The target is a bacterial DUF6930 domain-containing protein.

Target sequence: MRKIKLSKDLKEIKKRIDKIKKFGHGKSGMCIEVDYFKSSFWLRDDDGIPFQPFVIMFIHKESCFMLKTHMVIPNDKFRIEFFEQLLDVLENNQFLIGKIKVKKQDLFDLFEKTATDLGIRVELSKRLTGIEFAKRDFNQFFK

Starting minibinder: MKKSDKEGSTYEEIKIALPEFIFKNQQRTRESSEKKGSGAVREFMKKLIKETKKELKELKKLL

This is the structural model for those sequences.
């Protein structure tokens, strides 16, 4: 039973990726920056215990435009939810992506195989200027 | 809960505030990008701003 359910979920993910392949992402596409960080705000769980959620950001590098920003509870589903946000960003045919810059090794490892299959280069970078700008704005807004 | 660092925002407050932050950022960065004249990126940005605005309107109806 677990094997059948897991196989079905993987089938659906593969189906999404196969559709995305048709959009023409690749070498001449735009550069995006992707990162996550602990929010400056606090939430309370069902037991009233305070925690800081993670914020996931996908930024168009050249313009610093926010393509996607998502709040995630820091639990064991974080990596799957992050991966699903990447697929959401890629499911378009108007803004083609050729390079994904990340600062964190765990994001490089999470994204590289799928991005390579789509013709997208994942690059480990020391600095994410668009992300830095967006984080500053985030901290000012949620001060 | 008061000002400063002691507070936890409610989930409902953040559900509205986060899309507002995104919308404000998208509008500002689009205006800057339009001065540079990027056609295809500009059209995609218009689409995303519209989608973010729609999401924000729907969330406000739940309150």
């Amino acid at each position: 039973m677990r094997k059948i359910k897991l196989s079905k979920d993987l089938k659906e993910i593969k189906k999404r990726i196969d559709k995305i392949k048709k959009f023409g992402h690749g070498k001449s596409g735009m550069c995006i920056e992707v990162d996550y960080f602990k929010s400056s705000f606090w939430l309370r769980d069902d037991d009233g215990i305070p925690f800081q959620p993670f914020v996931i950001m996908f930024i168009h590098k050249e313009s610093c435009f926010m393509l996607k920003t998502h709040m995630v509870i820091p639990n064991d589903k974080f990596r799957i939810e992050f991966f699903e946000q990447l697929l959401d960003v890629l499911e378009n045919n108007q803004f083609l992506i050729g390079k994904i810059k990340v600062k964190k090794q765990d994001l490089f490892d999470l994204f590289e195989k799928t991005a390579t299959d789509l013709g997208i280069r994942v690059e480990l970078s020391k600095r994410l200027t668009g992300i830095e700008f967006a984080k500053r704005d985030f901290n000012q807004f949620f001060k | 809960m008061k000002k400063s660092d002691k507070e936890g925002s409610t989930y409902e407050e953040i559900k509205i505030a986060l899309p507002e932050f995104i919308f404000k950022n998208q509008q500002r960065t689009r205006e800057s990008s339009e001065k540079k004249g990027s056609g295809a990126v500009r059209e995609f940005m218009k689409k995303l701003i519209k989608e973010t605005k729609k999401e924000l309107k729907e969330l406000k109806k739940l309150l």

Every structure and every change in binding described here comes from computation, not measurement.

## Trial 1: Leu48→Arg

Leu48, in the binder's third helix, rests against the target's Phe65 and Leu67. Carrying Leu48→Arg, the binder is predicted to bind much like the starting design, which remains the running best. Arginine keeps the Phe65 contact and hydrogen-bonds to the backbone of Leu67, perhaps making up for the packing it gives up there.

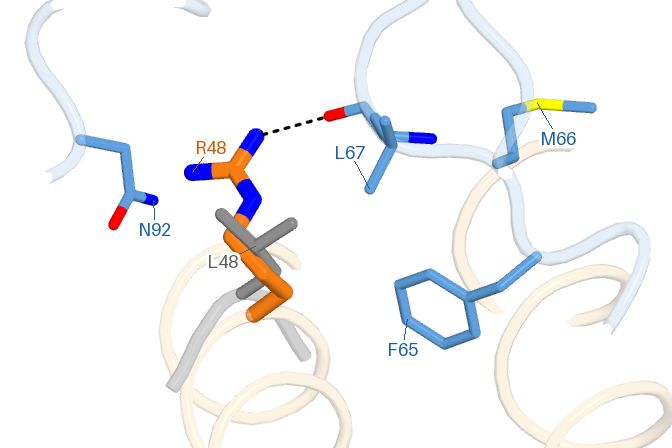
Leu48→Arg beside Phe65, Met66, Leu67 and Asn92, with the old side chain gray, the new one orange and target residues blue. Each close-up shows one of several predicted models, with close polar atoms joined by dashes; the discussion ignores those that don't recur across predictions.

## Trial 2: Phe21→Tyr

The binder's Phe21, in the second helix, nestles among the target's Met57, Met66, Asp137, Phe138, Phe141 and Phe142. The modelled interaction suffers with Phe21→Tyr. The variant cannot be placed reliably on the target, so its contacts are unknown. This largely hydrophobic pocket probably accommodates a polar group poorly, even a single hydroxyl.

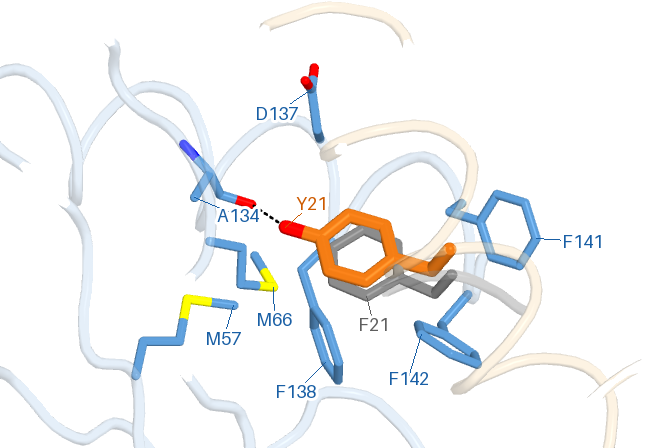
Phe21→Tyr among the target's Met57, Met66, Asp137, Phe138, Phe141 and Phe142.

## Trial 3: Met45→Leu

Met45, in the binder's third helix, lies against the target's Phe65. The Met45→Leu form is predicted to perform worse than the running best, and its binding geometry is uncertain. Leucine is also hydrophobic, so the difference may lie in how methionine's longer, unbranched chain fits against the ring.

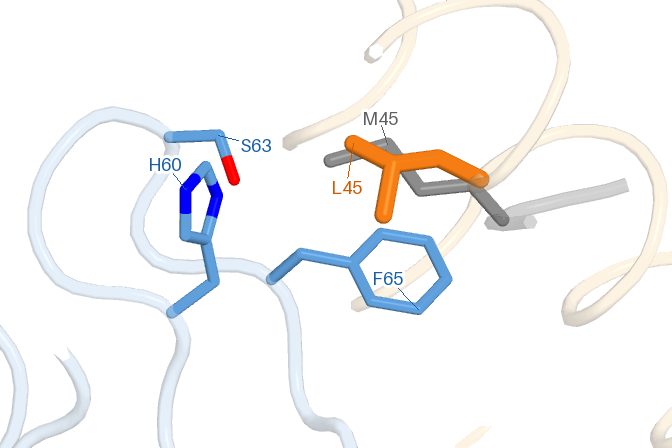
Met45→Leu near the target's His60, Ser63 and Phe65.

## Trial 4: Ser9→Thr

Ser9, in a binder loop, forms a backbone-to-backbone hydrogen bond with the target's Trp42. Ser9→Thr is probably indistinguishable from the running best in predicted affinity and is not kept. The hydrogen bond survives, as seems reasonable for a contact that does not use the side chain.

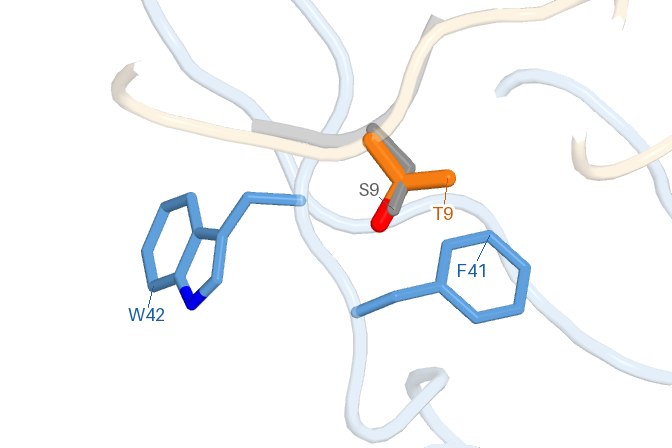
Ser9→Thr beside the target's Phe41 and Trp42.

## Trial 5: Glu7→Met

Glu7, in the binder's first helix, only grazes the target's Trp42. For Glu7→Met, the computed change in binding is negligible. Methionine brushes the target's Arg44 instead, suggesting a position too peripheral to matter much. Elsewhere, the binder's Met1 reaches the target's Phe142, while Ser9 loses its hydrogen bond.

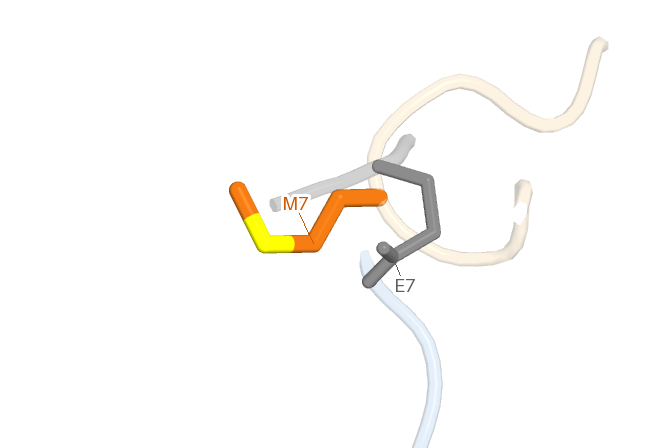
Glu7→Met, with no target residue near enough to be drawn.

## Trial 6: Asn25→Phe

Asn25, in the binder's second helix, touches the target's Met66. One would expect the Asn25→Phe variant to bind about as tightly as the running best. The ring keeps Met66 and adds the target's Phe133, Ala134 and Asp137. However, the binder's Ile22 loses Met66, Thr29 loses Phe65 and Ser9 loses its hydrogen bond, so gains and losses may cancel.

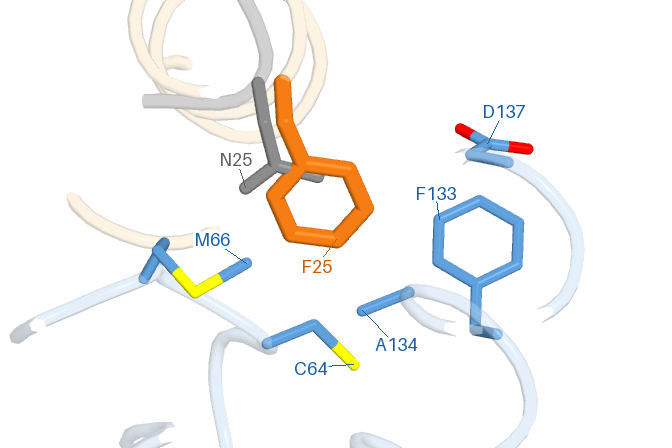
Asn25→Phe with the target's Cys64, Met66, Phe133, Ala134 and Asp137.

## Trial 7: Arg30→Met

Arg30, also in the binder's second helix, makes only glancing contact with the target's Phe65. With Arg30→Met, the binder is predicted to bind like the running best. Methionine is equally marginal, so the more hydrophobic side chain apparently finds little to bury itself against.

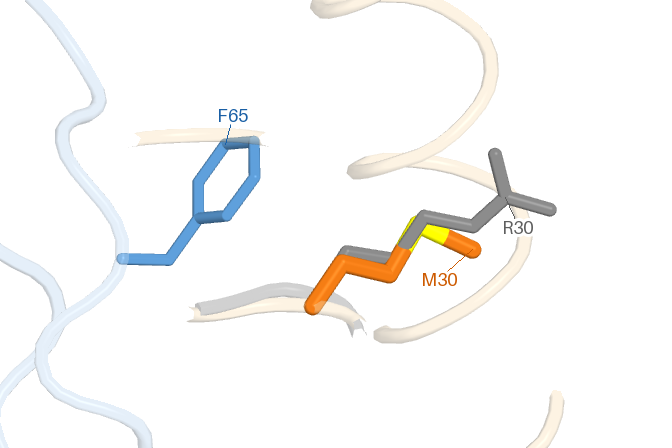
Arg30→Met near the target's Phe65.

## Trial 8: Tyr11→Val

Tyr11, early in the binder's second helix, skims the target's Leu43. The modelled interaction is essentially unaffected by Tyr11→Val. Valine touches Leu43 just as lightly, which suggests that the aromatic ring contributes little in this design.

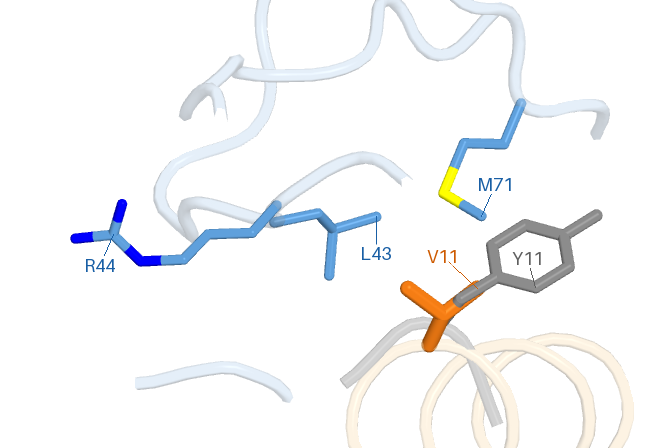
Tyr11→Val near the target's Leu43, Arg44 and Met71.

## Trial 9: Met45→Asp

This trial returns to the binder's Met45 and its contact with the target's Phe65. The Met45→Asp form is expected to perform worse than the running best, and no dependable arrangement of the complex emerges. A short, charged side chain is a poor partner for an aromatic face. Taken with the leucine result, this suggests that the position depends on methionine's reach and shape.

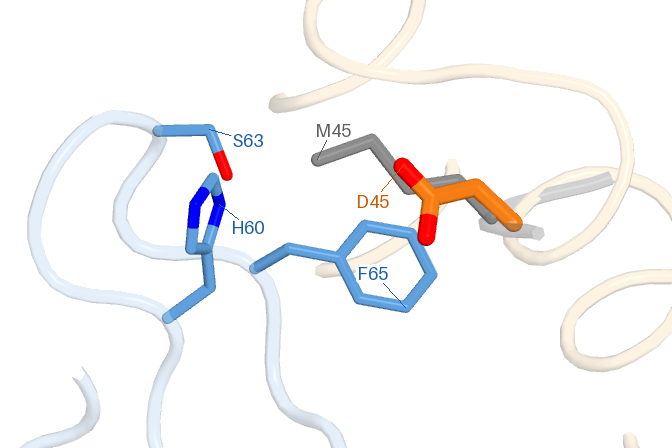
Met45→Asp near the target's His60, Ser63 and Phe65.

## Trial 10: Thr29→Leu

Thr29, in the binder's second helix, sits against the target's Cys64 and Phe65. The prediction for Thr29→Leu is probably looser binding than the running best. Where the variant sits is unclear, but leucine may be too bulky for a place where the helix passes close to the target's strand.

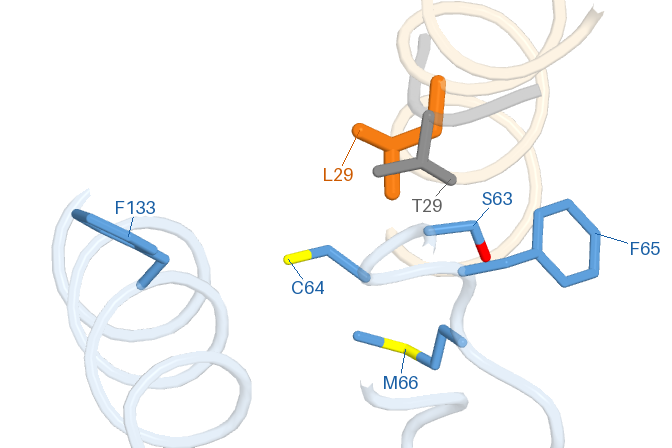
Thr29→Leu with the target's Ser63, Cys64, Phe65, Met66 and Phe133.

## Trial 11: Ile49→Leu

Ile49, in the binder's third helix, is another partner of the target's Phe65. Ile49→Leu brings no appreciable change in computed binding. Leucine only just reaches the ring, while the binder's Phe44 trades the target's Asn92 for Met30 and His60. Such rearrangement along the helix may offset the lighter contact.

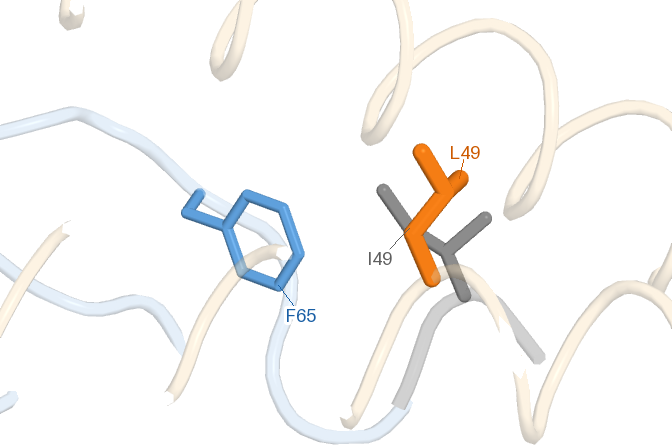
Ile49→Leu beside the target's Phe65.

## Trial 12: Leu18→Trp

Leu18, in the binder's second helix, fits against the target's Met71 and Phe142. The Leu18→Trp variant would be expected to hold the target about as tightly as the running best. Tryptophan keeps both partners and adds the target's Phe41, Val55, Thr69, His70 and Phe138. Yet the binder's Ile22 loses Thr69 and Gln26 loses its hydrogen bond to Met66. The site seems to accept a larger hydrophobic group, but at its neighbours' expense.

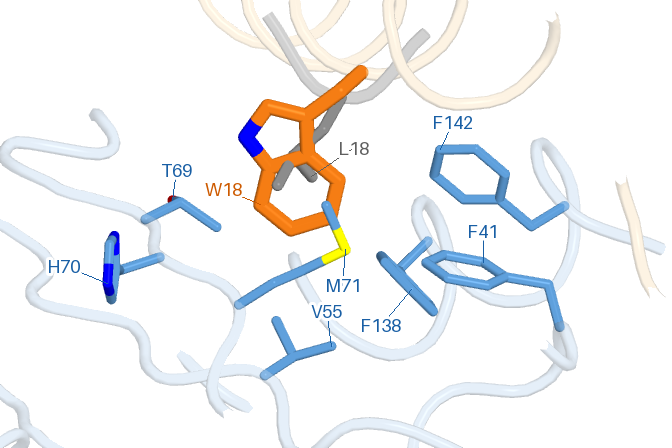
Leu18→Trp among the target's Phe41, Val55, Thr69, His70, Met71, Phe138 and Phe142.

## Trial 13: Gln26→Leu

The binder's Gln26, in the second helix, lies on the target's Phe65 and hydrogen-bonds to the backbone of Met66. Carrying Gln26→Leu, the binder is predicted to bind far worse than the running best, and its placement becomes unreliable. Leucine cannot replace the amide's hydrogen bond and might cover a polar backbone group without satisfying it. That could explain why this mutation costs so much more than losing the bond alongside tryptophan at position 18.

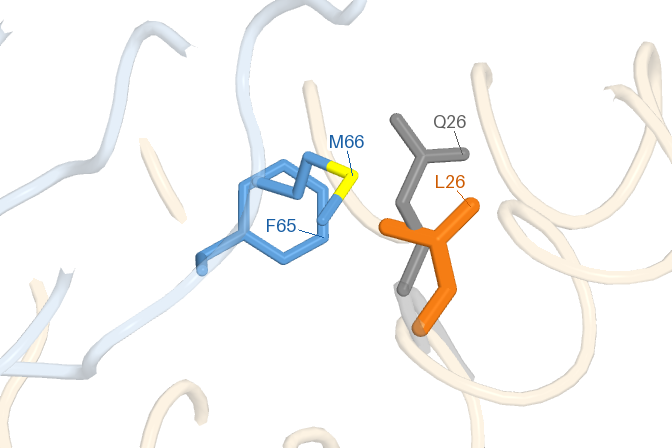
Gln26→Leu beside the target's Phe65 and Met66.

## Trial 14: Phe21→Asp

The binder's Phe21 fills the pocket lined by the target's methionines, phenylalanines and Asp137. The modelled interaction suffers severely with Phe21→Asp, leaving no trustworthy view of the contacts. Aspartate would remove the ring and put a negative charge in hydrophobic surroundings, close to another aspartate. Both substitutions here suggest that the pocket prefers a nonpolar occupant.

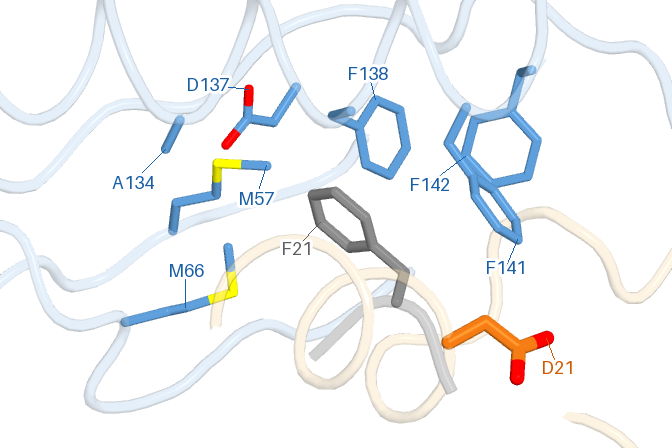
Phe21→Asp among the target's Met57, Met66, Asp137, Phe138, Phe141 and Phe142.

## Trial 15: Leu18→Gly

This mutation removes the binder's Leu18 side chain, which touches the target's Met71 and Phe142. The Leu18→Gly form is predicted to perform far worse than the running best, with no well-defined binding mode. Glycine probably leaves a cavity and may also destabilize the helix. Since tryptophan is tolerated, the requirement appears to be hydrophobic bulk more than one exact shape.

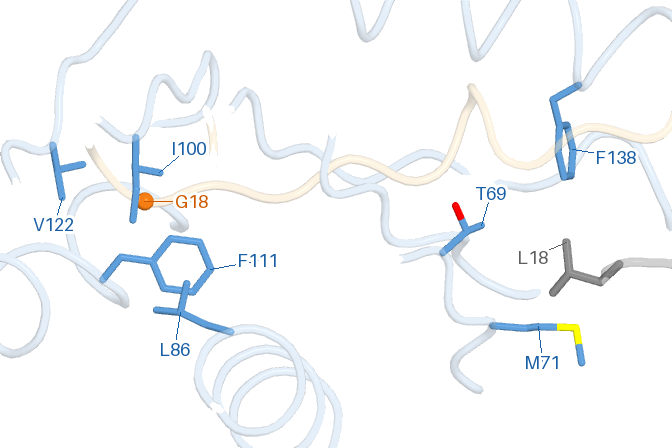
Leu18→Gly laid onto the earlier design's pose, with the target's Thr69, Met71, Leu86, Ile100, Phe111, Val122 and Phe138.

## Trial 16: Gly8→Ile

Gly8, in the loop between the binder's first two helices, hardly meets the target's Trp42. Gly8→Ile is predicted to bind more tightly and becomes the running best. Isoleucine settles against the target's Trp42, Leu43, Arg44 and Pro50, although the binder's Ile14 loses Leu43. The gain likely comes from covering a partly hydrophobic patch that glycine leaves open, and perhaps from stiffening the loop.

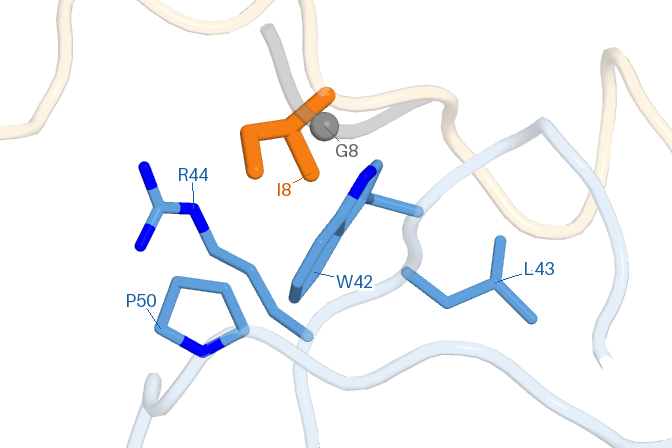
Gly8→Ile against the target's Trp42, Leu43, Arg44 and Pro50.

## Trial 17: Lys47→Ala

In the running best, which now carries Ile8, Lys47 of the third helix lightly brushes the target's Gln94. Computed binding increases with Lys47→Ala, and the mutation is carried forward. Alanine makes no lasting target contact, and the binder's Ser33 loses a hydrogen bond to the target's Ser63, so the contacts do not explain the gain. Alanine's preference for helices is one possible contributor.

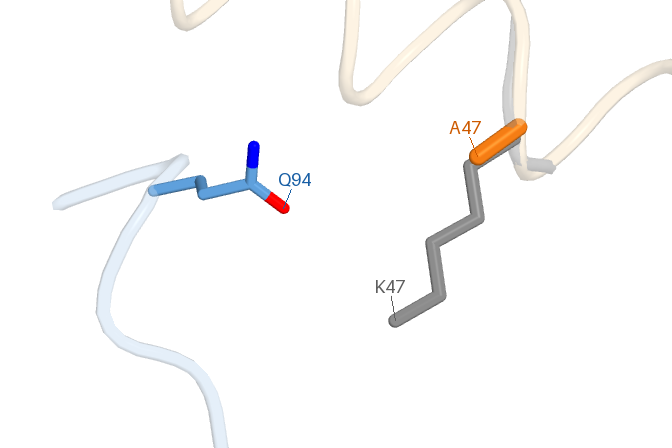
Lys47→Ala near the target's Gln94.

## Trial 18: Gly37→Gln

Gly37, in the loop between the binder's second and third helices, has no persistent contact with the target. One would expect the Gly37→Gln variant, which retains Ile8 and Ala47, to bind much more tightly, and it becomes the running best. Glutamine rests against the target's Ser63, and the binder's Asn25 gains a hydrogen bond to the target's Asp137. These additions look modest for so large a gain, so a less flexible loop may also help seat the helices.

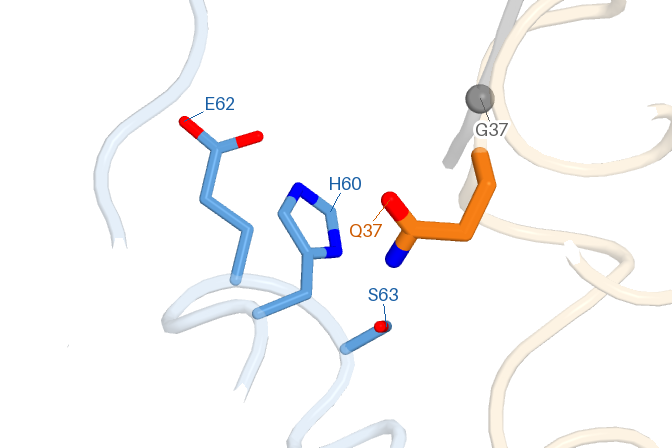
Gly37→Gln near the target's His60, Glu62 and Ser63.

## The final design

The best design overall combines Gly8→Ile, Lys47→Ala and Gly37→Gln. It is predicted to bind far better than the starting design, and its interface is modelled with confidence.

Final sequence: MKKSDKEISTYEEIKIALPEFIFKNQQRTRESSEKKQSGAVREFMKALIKETKKELKELKKLL

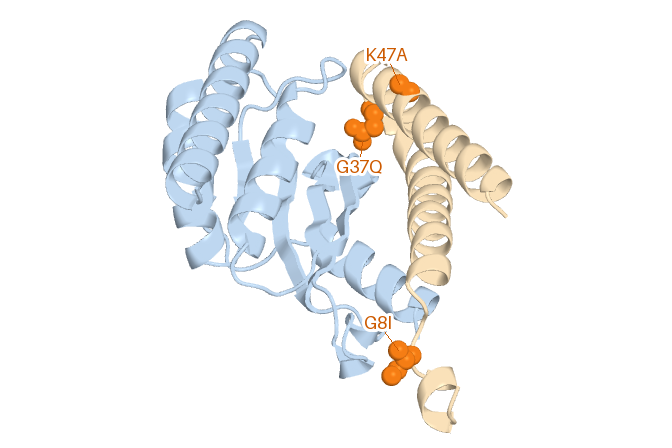
The final complex, with the target pale blue, the binder pale orange and the side chains that differ from the start as orange spheres.

## What this target wants

The predictions favor a binder whose second helix fills the hydrophobic surface formed by the target's Met57, Met66, Met71, Phe138, Phe141 and Phe142. That means phenylalanine at binder position 21 and a substantial hydrophobic side chain at 18, supported by Ile14 and Ile22. Among the binder's polar contacts, Gln26 should keep its hydrogen bond to the target's Met66 backbone. Asn25 and Arg28 engage the target's Asp137, though Asn25 is replaceable in the starting design and Arg28 is untested.

Around the target's Phe65, the predictions favor the binder's compact Thr29 and flexible Met45, with more latitude at 48 and 49. The binder's Phe44, also untested, covers the adjoining surface out to the target's Phe95.

The favored additions lie at the margins: a hydrophobic side chain at binder position 8 against the target's Trp42 and Pro50, glutamine at 37 beside the target's Ser63, and alanine at 47. The substitutions tried at binder positions 7, 9, 11 and 30 make little predicted difference.

The models argue against polarity or charge at binder position 21, an empty position 18, leucine at 26 or 29, and leucine or aspartate at 45. Larger rings at 18 and 25 touch more of the target but disturb existing contacts, and bring no predicted gain.